Side-chain swaps in a nanobody against a DUF427 protein

The target, a DUF427 domain-containing protein from Euryhalocaulis: MSKSAGDHPITIETEPRRVTVEAGGRTIIGANVVLVLKEAGYKPVFYFARDAAAMALLEKSDHVTHCPYKGDATHYHVRTPDGLIENAVWSYENPRDGVSEIKDHLAVYPSKLDMTEH

The starting nanobody, numbered sequentially along its chain: QVQLQESGGGLEQPGGSLRLSCATSGVTSNIKLVGWYRQAPGKQRELVATFFSDGDTYYADFVEGRFTISRDNAKNTVYLQMNGLRPEDTAVYYCHAARFGEDGYTLENYWGQGTQVTVSS

This is the structural model for those sequences.
């Protein structure tokens, strides 16, 4: 469990949750444990280990976003039979120290991919 | 669990051909994909080709039509036919498979130990 204190608290907890992420009839992620990142004022975000993902379906993007508290997030497109779903997955590959637990984990934009908790 | 056994690597001349095999054994139900990655010295492992359980295939752009992935379901074996080999194809080639576990939704990834392909310059 990692916490960020001060004016912007972030907590990260490992939780036994069964979550699938699908697109185009394919399962991108199938996990039985997730990291749950909580920031005050925001919905929790699931972070998935790459061992729970079909990485063959991900194509690295040149798109990068920046969070002052987490660092730079690289992005991935998702390959489907109908083409790429662009920038649908992000990953903090060099996160800031306060959130080091999410290093190389995957998170998804729920507006772009079909996430189901079981 | 799933075991992956690669074979067929070796030394070839530019323009030559090799056929890699990946035999799957153990618990082979619910395999969703089997494919090939490669890793050259000092480089990151990169996807080459994937055969999906629905019969669809994917090839990385650098393949440029030179490689063909196929499956023999009776032998639980996936092949990579590599034609038009180039020196830059020199790498260790790893078989990879992803399957659902017994719960039907947890995704599990498996890797072989690799087979060396060397294309002389």
């Amino acid at each position: 469990m990692s916490k960020s204190a001060g004016d912007h608290p972030i907590t990260i907890e490992t939780e036994p949750r069964r979550v699938t992420v699908e697109a185009g009839g394919r399962t991108i992620i199938g996990a039985n444990v997730v990291l749950v990142l909580k920031e005050a004022g925001y919905k929790p975000v699931f972070y998935f280990a790459r061992d729970a993902a079909a990485m063959a379906l991900l194509e690295k993007s040149d798109h990068v976003t920046h969070c002052p508290y987490k660092g730079d997030a690289t992005h991935y497109h998702v390959r489907t039979p109908d083409g790429l779903i662009e920038n649908a997955v992000w990953s903090y590959e060099n996160p800031r120290d306060g959130v080091s637990e999410i290093k190389d984990h995957l998170a998804v934009y729920p507006s772009k991919l079909d996430m189901t908790e079981h | 669990q799933v075991q992956l056994q690669e074979s067929g690597g070796g030394l070839e001349q530019p323009g030559g051909s090799l056929r890699l095999s990946c035999a799957t054994s153990g618990v082979t139900s619910n395999i969703k994909l089997v494919g090939w990655y490669r890793q050259a010295p000092g480089k990151q492992r990169e996807l080459v080709a994937t055969f999906f359980s629905d019969g669809d295939t994917y090839y990385a752009d650098f393949v440029e039509g030179r490689f063909t992935i196929s499956r023999d379901n009776a032998k639980n074996t996936v092949y990579l036919q590599m034609n038009g080999l180039r020196p830059e194809d020199t790498a260790v080639y790893y078989c990879h498979a992803a399957r659902f576990g017994e719960d039907g939704y947890t995704l599990e990834n498996y890797w072989g130990q690799g087979t060396q392909v060397t294309v002389s310059s």

Nothing here is measured in a lab: a prediction model computes both the structures and the effect of each swap.

Step 1 makes Y105K and L107F in the binder's CDR3, and the variant is far less likely to bind than the starting design, by the model. Y105 lies against the target's R18, T20 and H118. L107 touches the target's G30 and A52 to A54 loop, and forms a backbone hydrogen bond with G30. The variant has no reliable placement, so neither swap can be singled out.

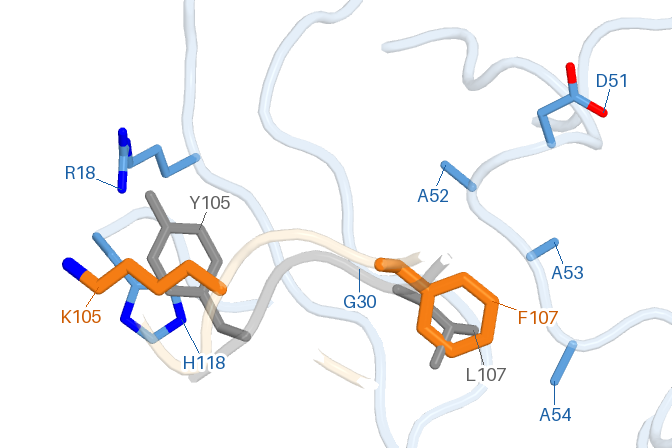
Y105K and L107F overlaid on the earlier pose near target R18, G30, A52 to A54 and H118, with old side chains gray, new ones orange and target residues blue. Throughout, dashed lines are the polar contacts of just the one model drawn; the discussion ignores those that don't recur across predictions.

Step 2 pairs F100Y with L107F in CDR3, and predicted binding is again far less likely. F100 normally rests on the target's T27, but the model cannot settle on a complex. The shared L107F raises the suspicion that a rigid ring fits poorly at 107.

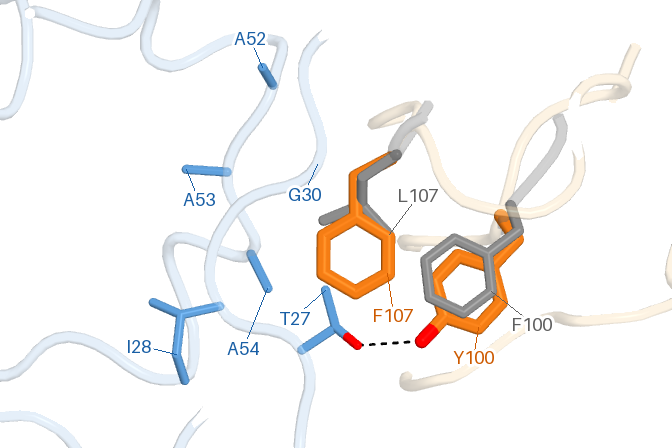
F100Y and L107F near target T27, G30 and A52 to A54.

Step 3 combines Y58I in CDR2 with N109Q in CDR3, and the model finds binding more likely. I58 gives up tyrosine's hydrogen bond to the target's R79 but still leans on that residue. Q109 keeps the hydrogen bonds to the backbone of target D51 and A53, and its longer side chain also presses against D51. Either swap could be responsible, and both enter the incumbent, the best design so far.

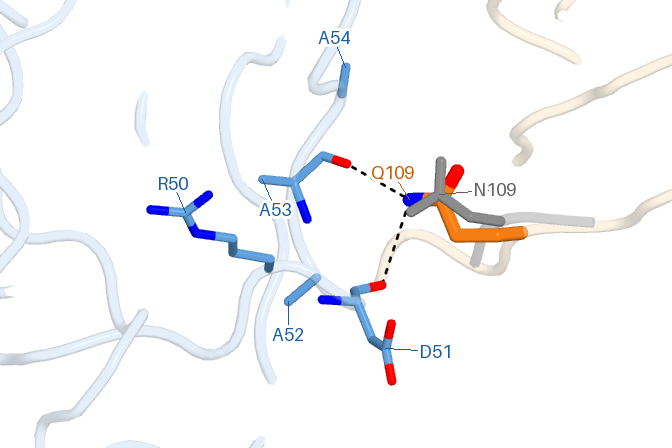
N109Q beside the target's R50 to A54 loop.

With D54L in CDR2 and F100S in CDR3, step 4 is less likely to bind, by the model. The incumbent's D54 forms a salt bridge with the target's R26, which leucine cannot do, and the small S100 loses phenylalanine's contact with target T27. Either loss could explain the decline.

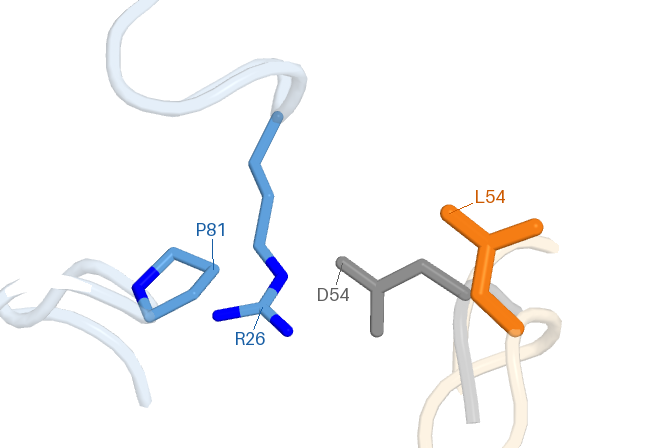
D54L with target R26 and P81.

Step 5 makes F52L alone in CDR2, and the modelled chance of binding rises. Leucine keeps phenylalanine's nonpolar contact with L57 on a target helix. The binder's L33 gains a contact with target A54, while its T50 and D56 lose some packing. The smaller side chain may let the surfaces seat better, and it joins the incumbent.

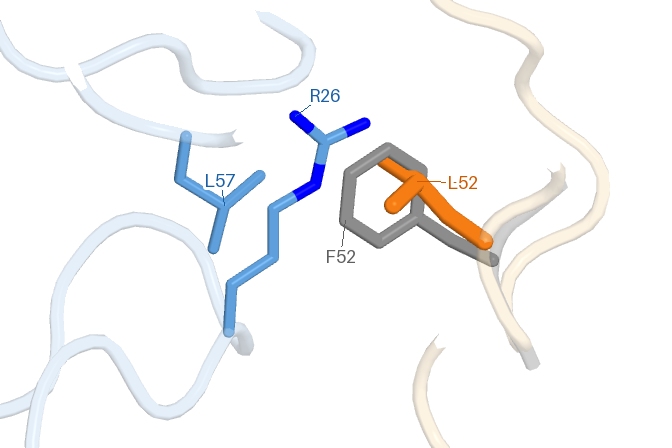
F52L with target R26 and L57.

Step 6 tries L52V with the CDR3 swap D103G, and the variant is about as likely to bind, by the model. Valine only grazes the target's L57 and R26, and glycine gives up D103's salt bridge with target R18. The contacts do not explain why this costs so little. The incumbent stays.

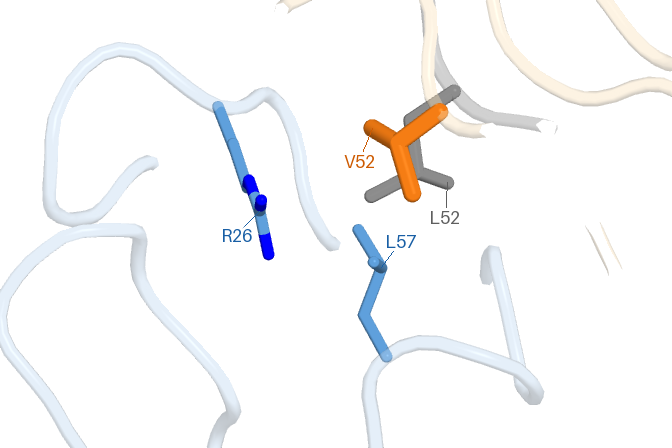
L52V with target R26 and L57.

In step 7, D56S in CDR2 and L107P make binding far less likely in the model. Serine reduces D56's salt bridge with target R26 to a hydrogen bond. Proline, which has no backbone NH to donate, loses the bond to target G30 and touches only A52 of the alanine loop. The binder's Q109 also loses part of its hold on that loop.

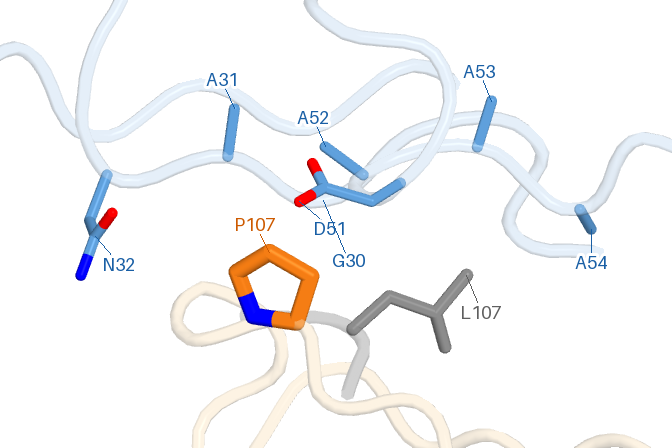
L107P with target G30 to N32 and D51 to A54.

Step 8 brings I58R and L107Y, and the variant is predicted to be less likely to bind. R58 gains hydrogen bonds to the target's backbone at A56 and L58, but puts a positive charge near target R79. Y107 still covers the alanine loop, yet the backbone bond to target G30 disappears. Charge repulsion and that lost bond are both plausible causes.

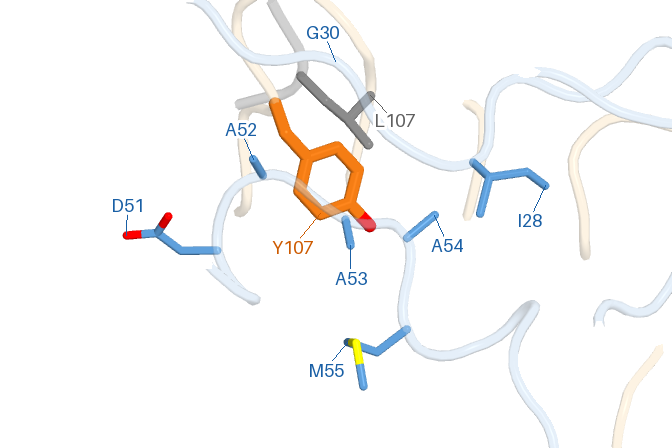
L107Y with target I28, G30 and D51 to M55.

Step 9 makes I58W and L107Q, and the model rates binding far less likely. Tryptophan adds bulk where isoleucine meets target R79, and glutamine brings a polar amide to where leucine meets the target's alanines. With no trustworthy complex, these remain only possible explanations.

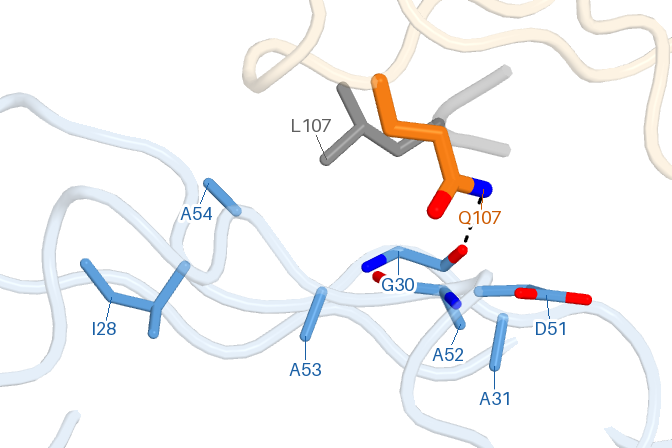
L107Q overlaid on the earlier pose near target I28, G30 and D51 to A54.

After L52W and L107F in step 10, the predicted likelihood of binding falls sharply. W52 touches the target's A54 as well as L57. F107 keeps the backbone bond to target G30, but lies against T27 and leaves the alanine loop. That bond alone evidently cannot sustain the design, and the side chain's fit probably matters too.

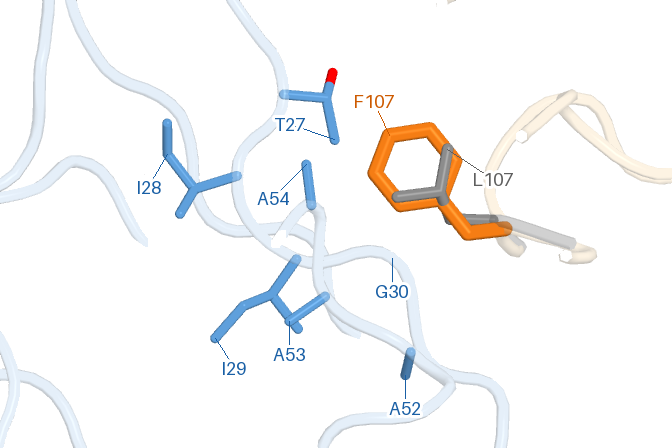
L107F with target T27 to G30 and A52 to A54.

Step 11 pairs I58L with Y105K, and the result is far less likely to bind, by the model. L58 keeps the contact with target R79 and adds A56, while K105 touches the same target R18, T20 and H118 as tyrosine. The contacts alone do not explain the drop. Lysine's positive charge beside R18 is a reasonable suspect, though it is never tested alone.

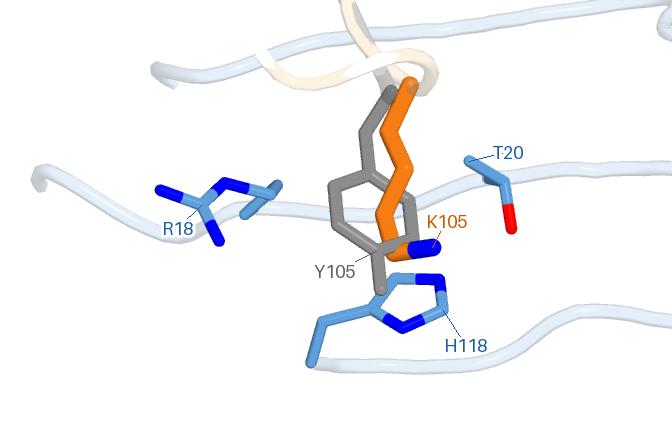
Y105K with target R18, T20 and H118.

Step 12 combines I58T and L107P, leaving binding far less likely by the model's estimate. Threonine offers target R79 less nonpolar surface than isoleucine, and proline may again disturb the pairing with target G30. No dependable pose emerges to check either idea.

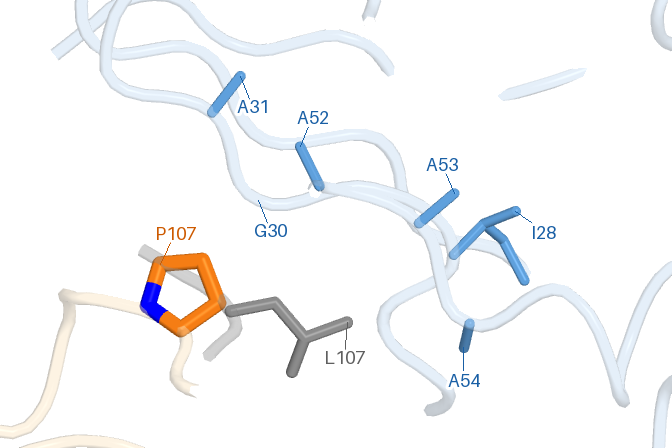
L107P overlaid on the earlier pose near target I28, G30 and A52 to A54.

Step 13 makes L52N and D54E, and the model judges the variant far less likely to bind. The polar N52 leaves target L57. E54 keeps its charge but loses the salt bridge to target R26, only brushing M1. The whole binder shifts, also breaking its D103 salt bridge with target R18, so these effects are hard to separate.

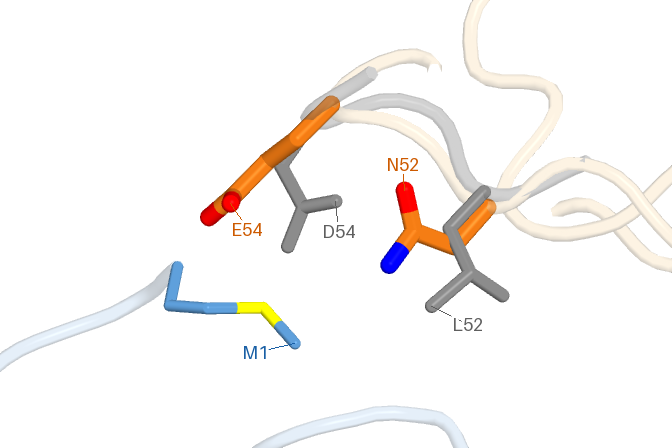
L52N and D54E with target M1, the old binder overlaid on the new pose.

With L33V in CDR1 and F100Y, step 14 is less likely to bind, by the model. The shorter V33 no longer reaches target A54. Y100 stays on target T27 and adds a hydrogen bond to it. An extra hydrogen bond does not guarantee a better design, although the cost here may come from valine.

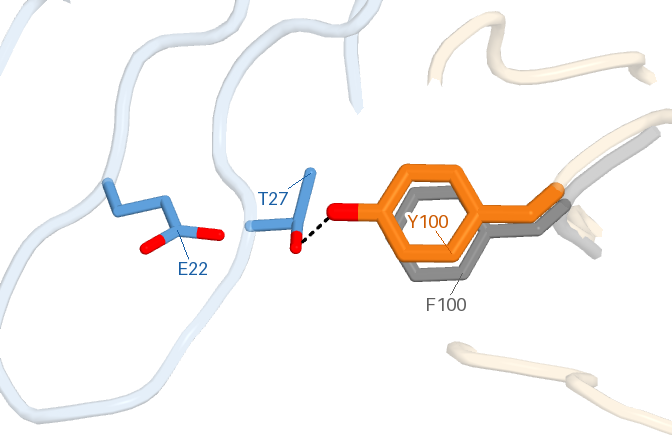
F100Y with target E22 and T27.

Step 15 tries D54N and Q109R, and modelled binding becomes far less likely. Asparagine removes a charge that pairs with target R26, and arginine replaces the amide that sits against the target's D51 and A53. Although D51 is acidic, the model finds no convincing arrangement for this variant.

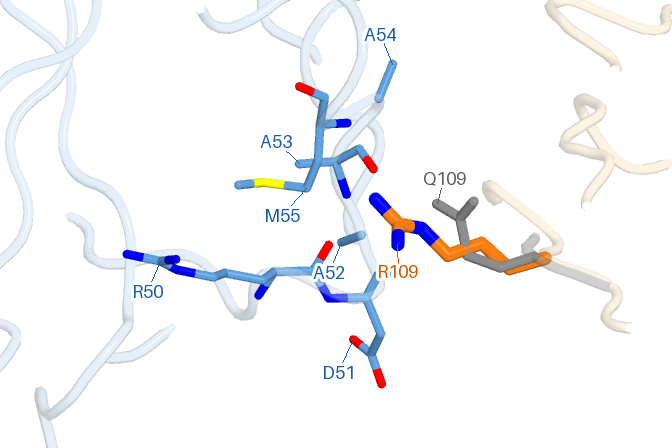
Q109R overlaid on the earlier pose near target R50 to M55.

Step 16 makes A98L and Y105L in CDR3, and the variant is more likely to bind, by the model. A98 has no stable contact with the target, whereas L98 reaches its A54. L105 keeps tyrosine's contacts with target R18, T20 and H118, so an aromatic ring is not required there. The binder's L107 also gains target I29. Added nonpolar packing probably helps, but the credit cannot be divided, and both swaps join the incumbent.

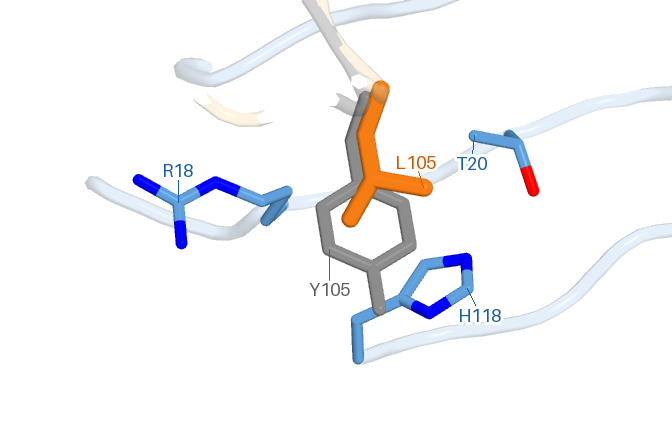
Y105L with target R18, T20 and H118.

Step 17 makes I58D alone, and the predicted chance of binding drops. An acid near target R79 might suggest a salt bridge, but D58 hardly reaches it and isoleucine's packing is lost. Snug contact seems to be worth more here than a nearby opposite charge.

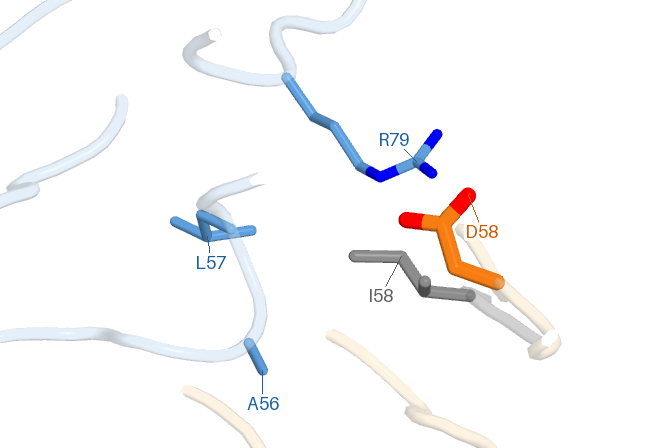
I58D with target A56, L57 and R79.

Step 18, D103W alone, is less likely to bind, by the model. Tryptophan loses the salt bridge with target R18 and finds no lasting contact. The binder's L105 also slips off target R18 and T20, and its L107 loses packing on G30. Since glycine is tolerated at 103 in step 6, the disturbance from a bulky ring may matter more than the missing charge.

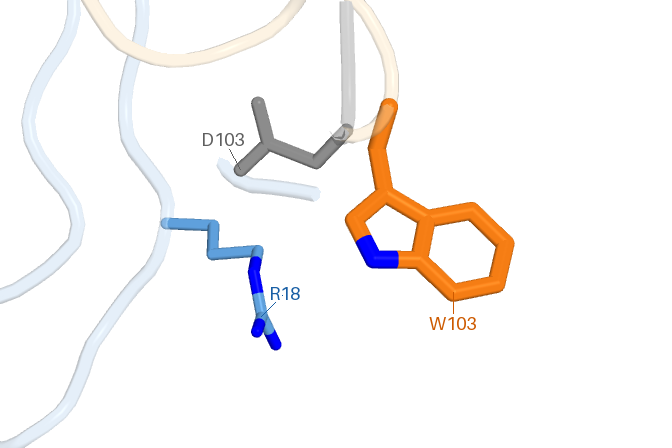
D103W with target R18.

Step 19 makes D56E alone, and the model finds binding about equally likely. Glutamate keeps the salt bridge with target R26, so this position appears to accept either length of acid. The incumbent keeps aspartate.

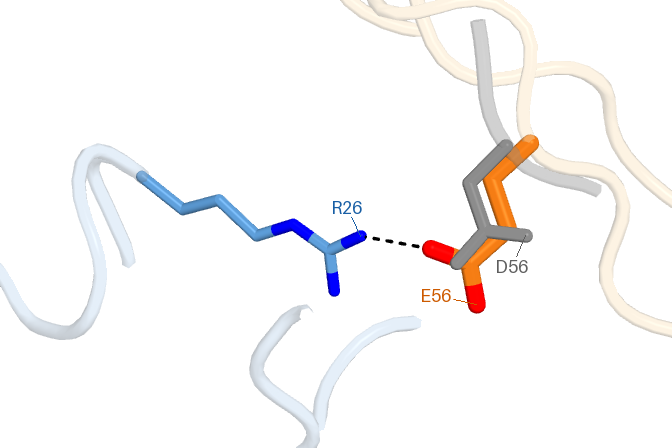
D56E with target R26.

The best design overall comes from step 16 and carries F52L, Y58I, A98L, Y105L and N109Q. By the model, it is far more likely to bind than the start, and its interface is confidently predicted.

Its sequence is: QVQLQESGGGLEQPGGSLRLSCATSGVTSNIKLVGWYRQAPGKQRELVATFLSDGDTIYADFVEGRFTISRDNAKNTVYLQMNGLRPEDTAVYYCHALRFGEDGLTLEQYWGQGTQVTVSS

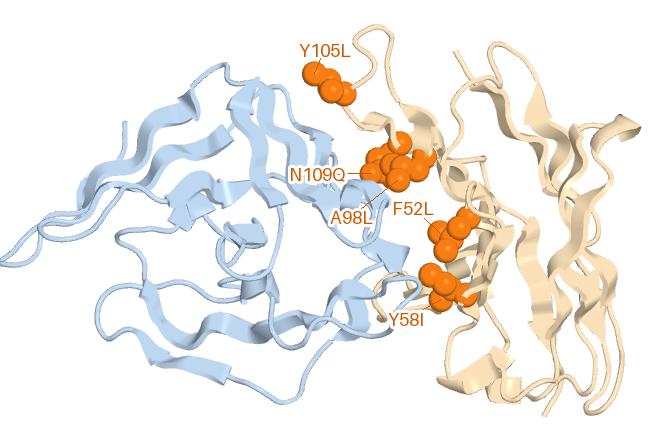
The final complex, with the target pale blue, the binder pale orange and side chains that differ from the start as orange spheres.

The predictions favor medium-sized nonpolar side chains across much of this interface. In CDR3, binder L107 lies between the target's T27 to G30 strand and its alanine loop, with a backbone bond to G30. Every variant with an aromatic, proline or glutamine there fares worse, though each carries a second swap. Around it, the favored design has L98 on target A54, F100 on T27, L105 on R18, T20 and H118, and Q109 bonding to the backbone of D51 and A53.

In CDR2, the predictions favor leucine over phenylalanine at 52 against target L57, and isoleucine over aspartate at 58 against target R79, while framework L47 covers target A56. Acids meet the target's other arginines: binder D54 and either acid at 56 pair with R26, and the apparently more dispensable D103 pairs with R18. The model disfavors tryptophan at 103 and, on the weaker evidence of paired swaps, positive charges at 58, 105 and 109, tryptophan at 52 or 58, and any tested replacement of D54.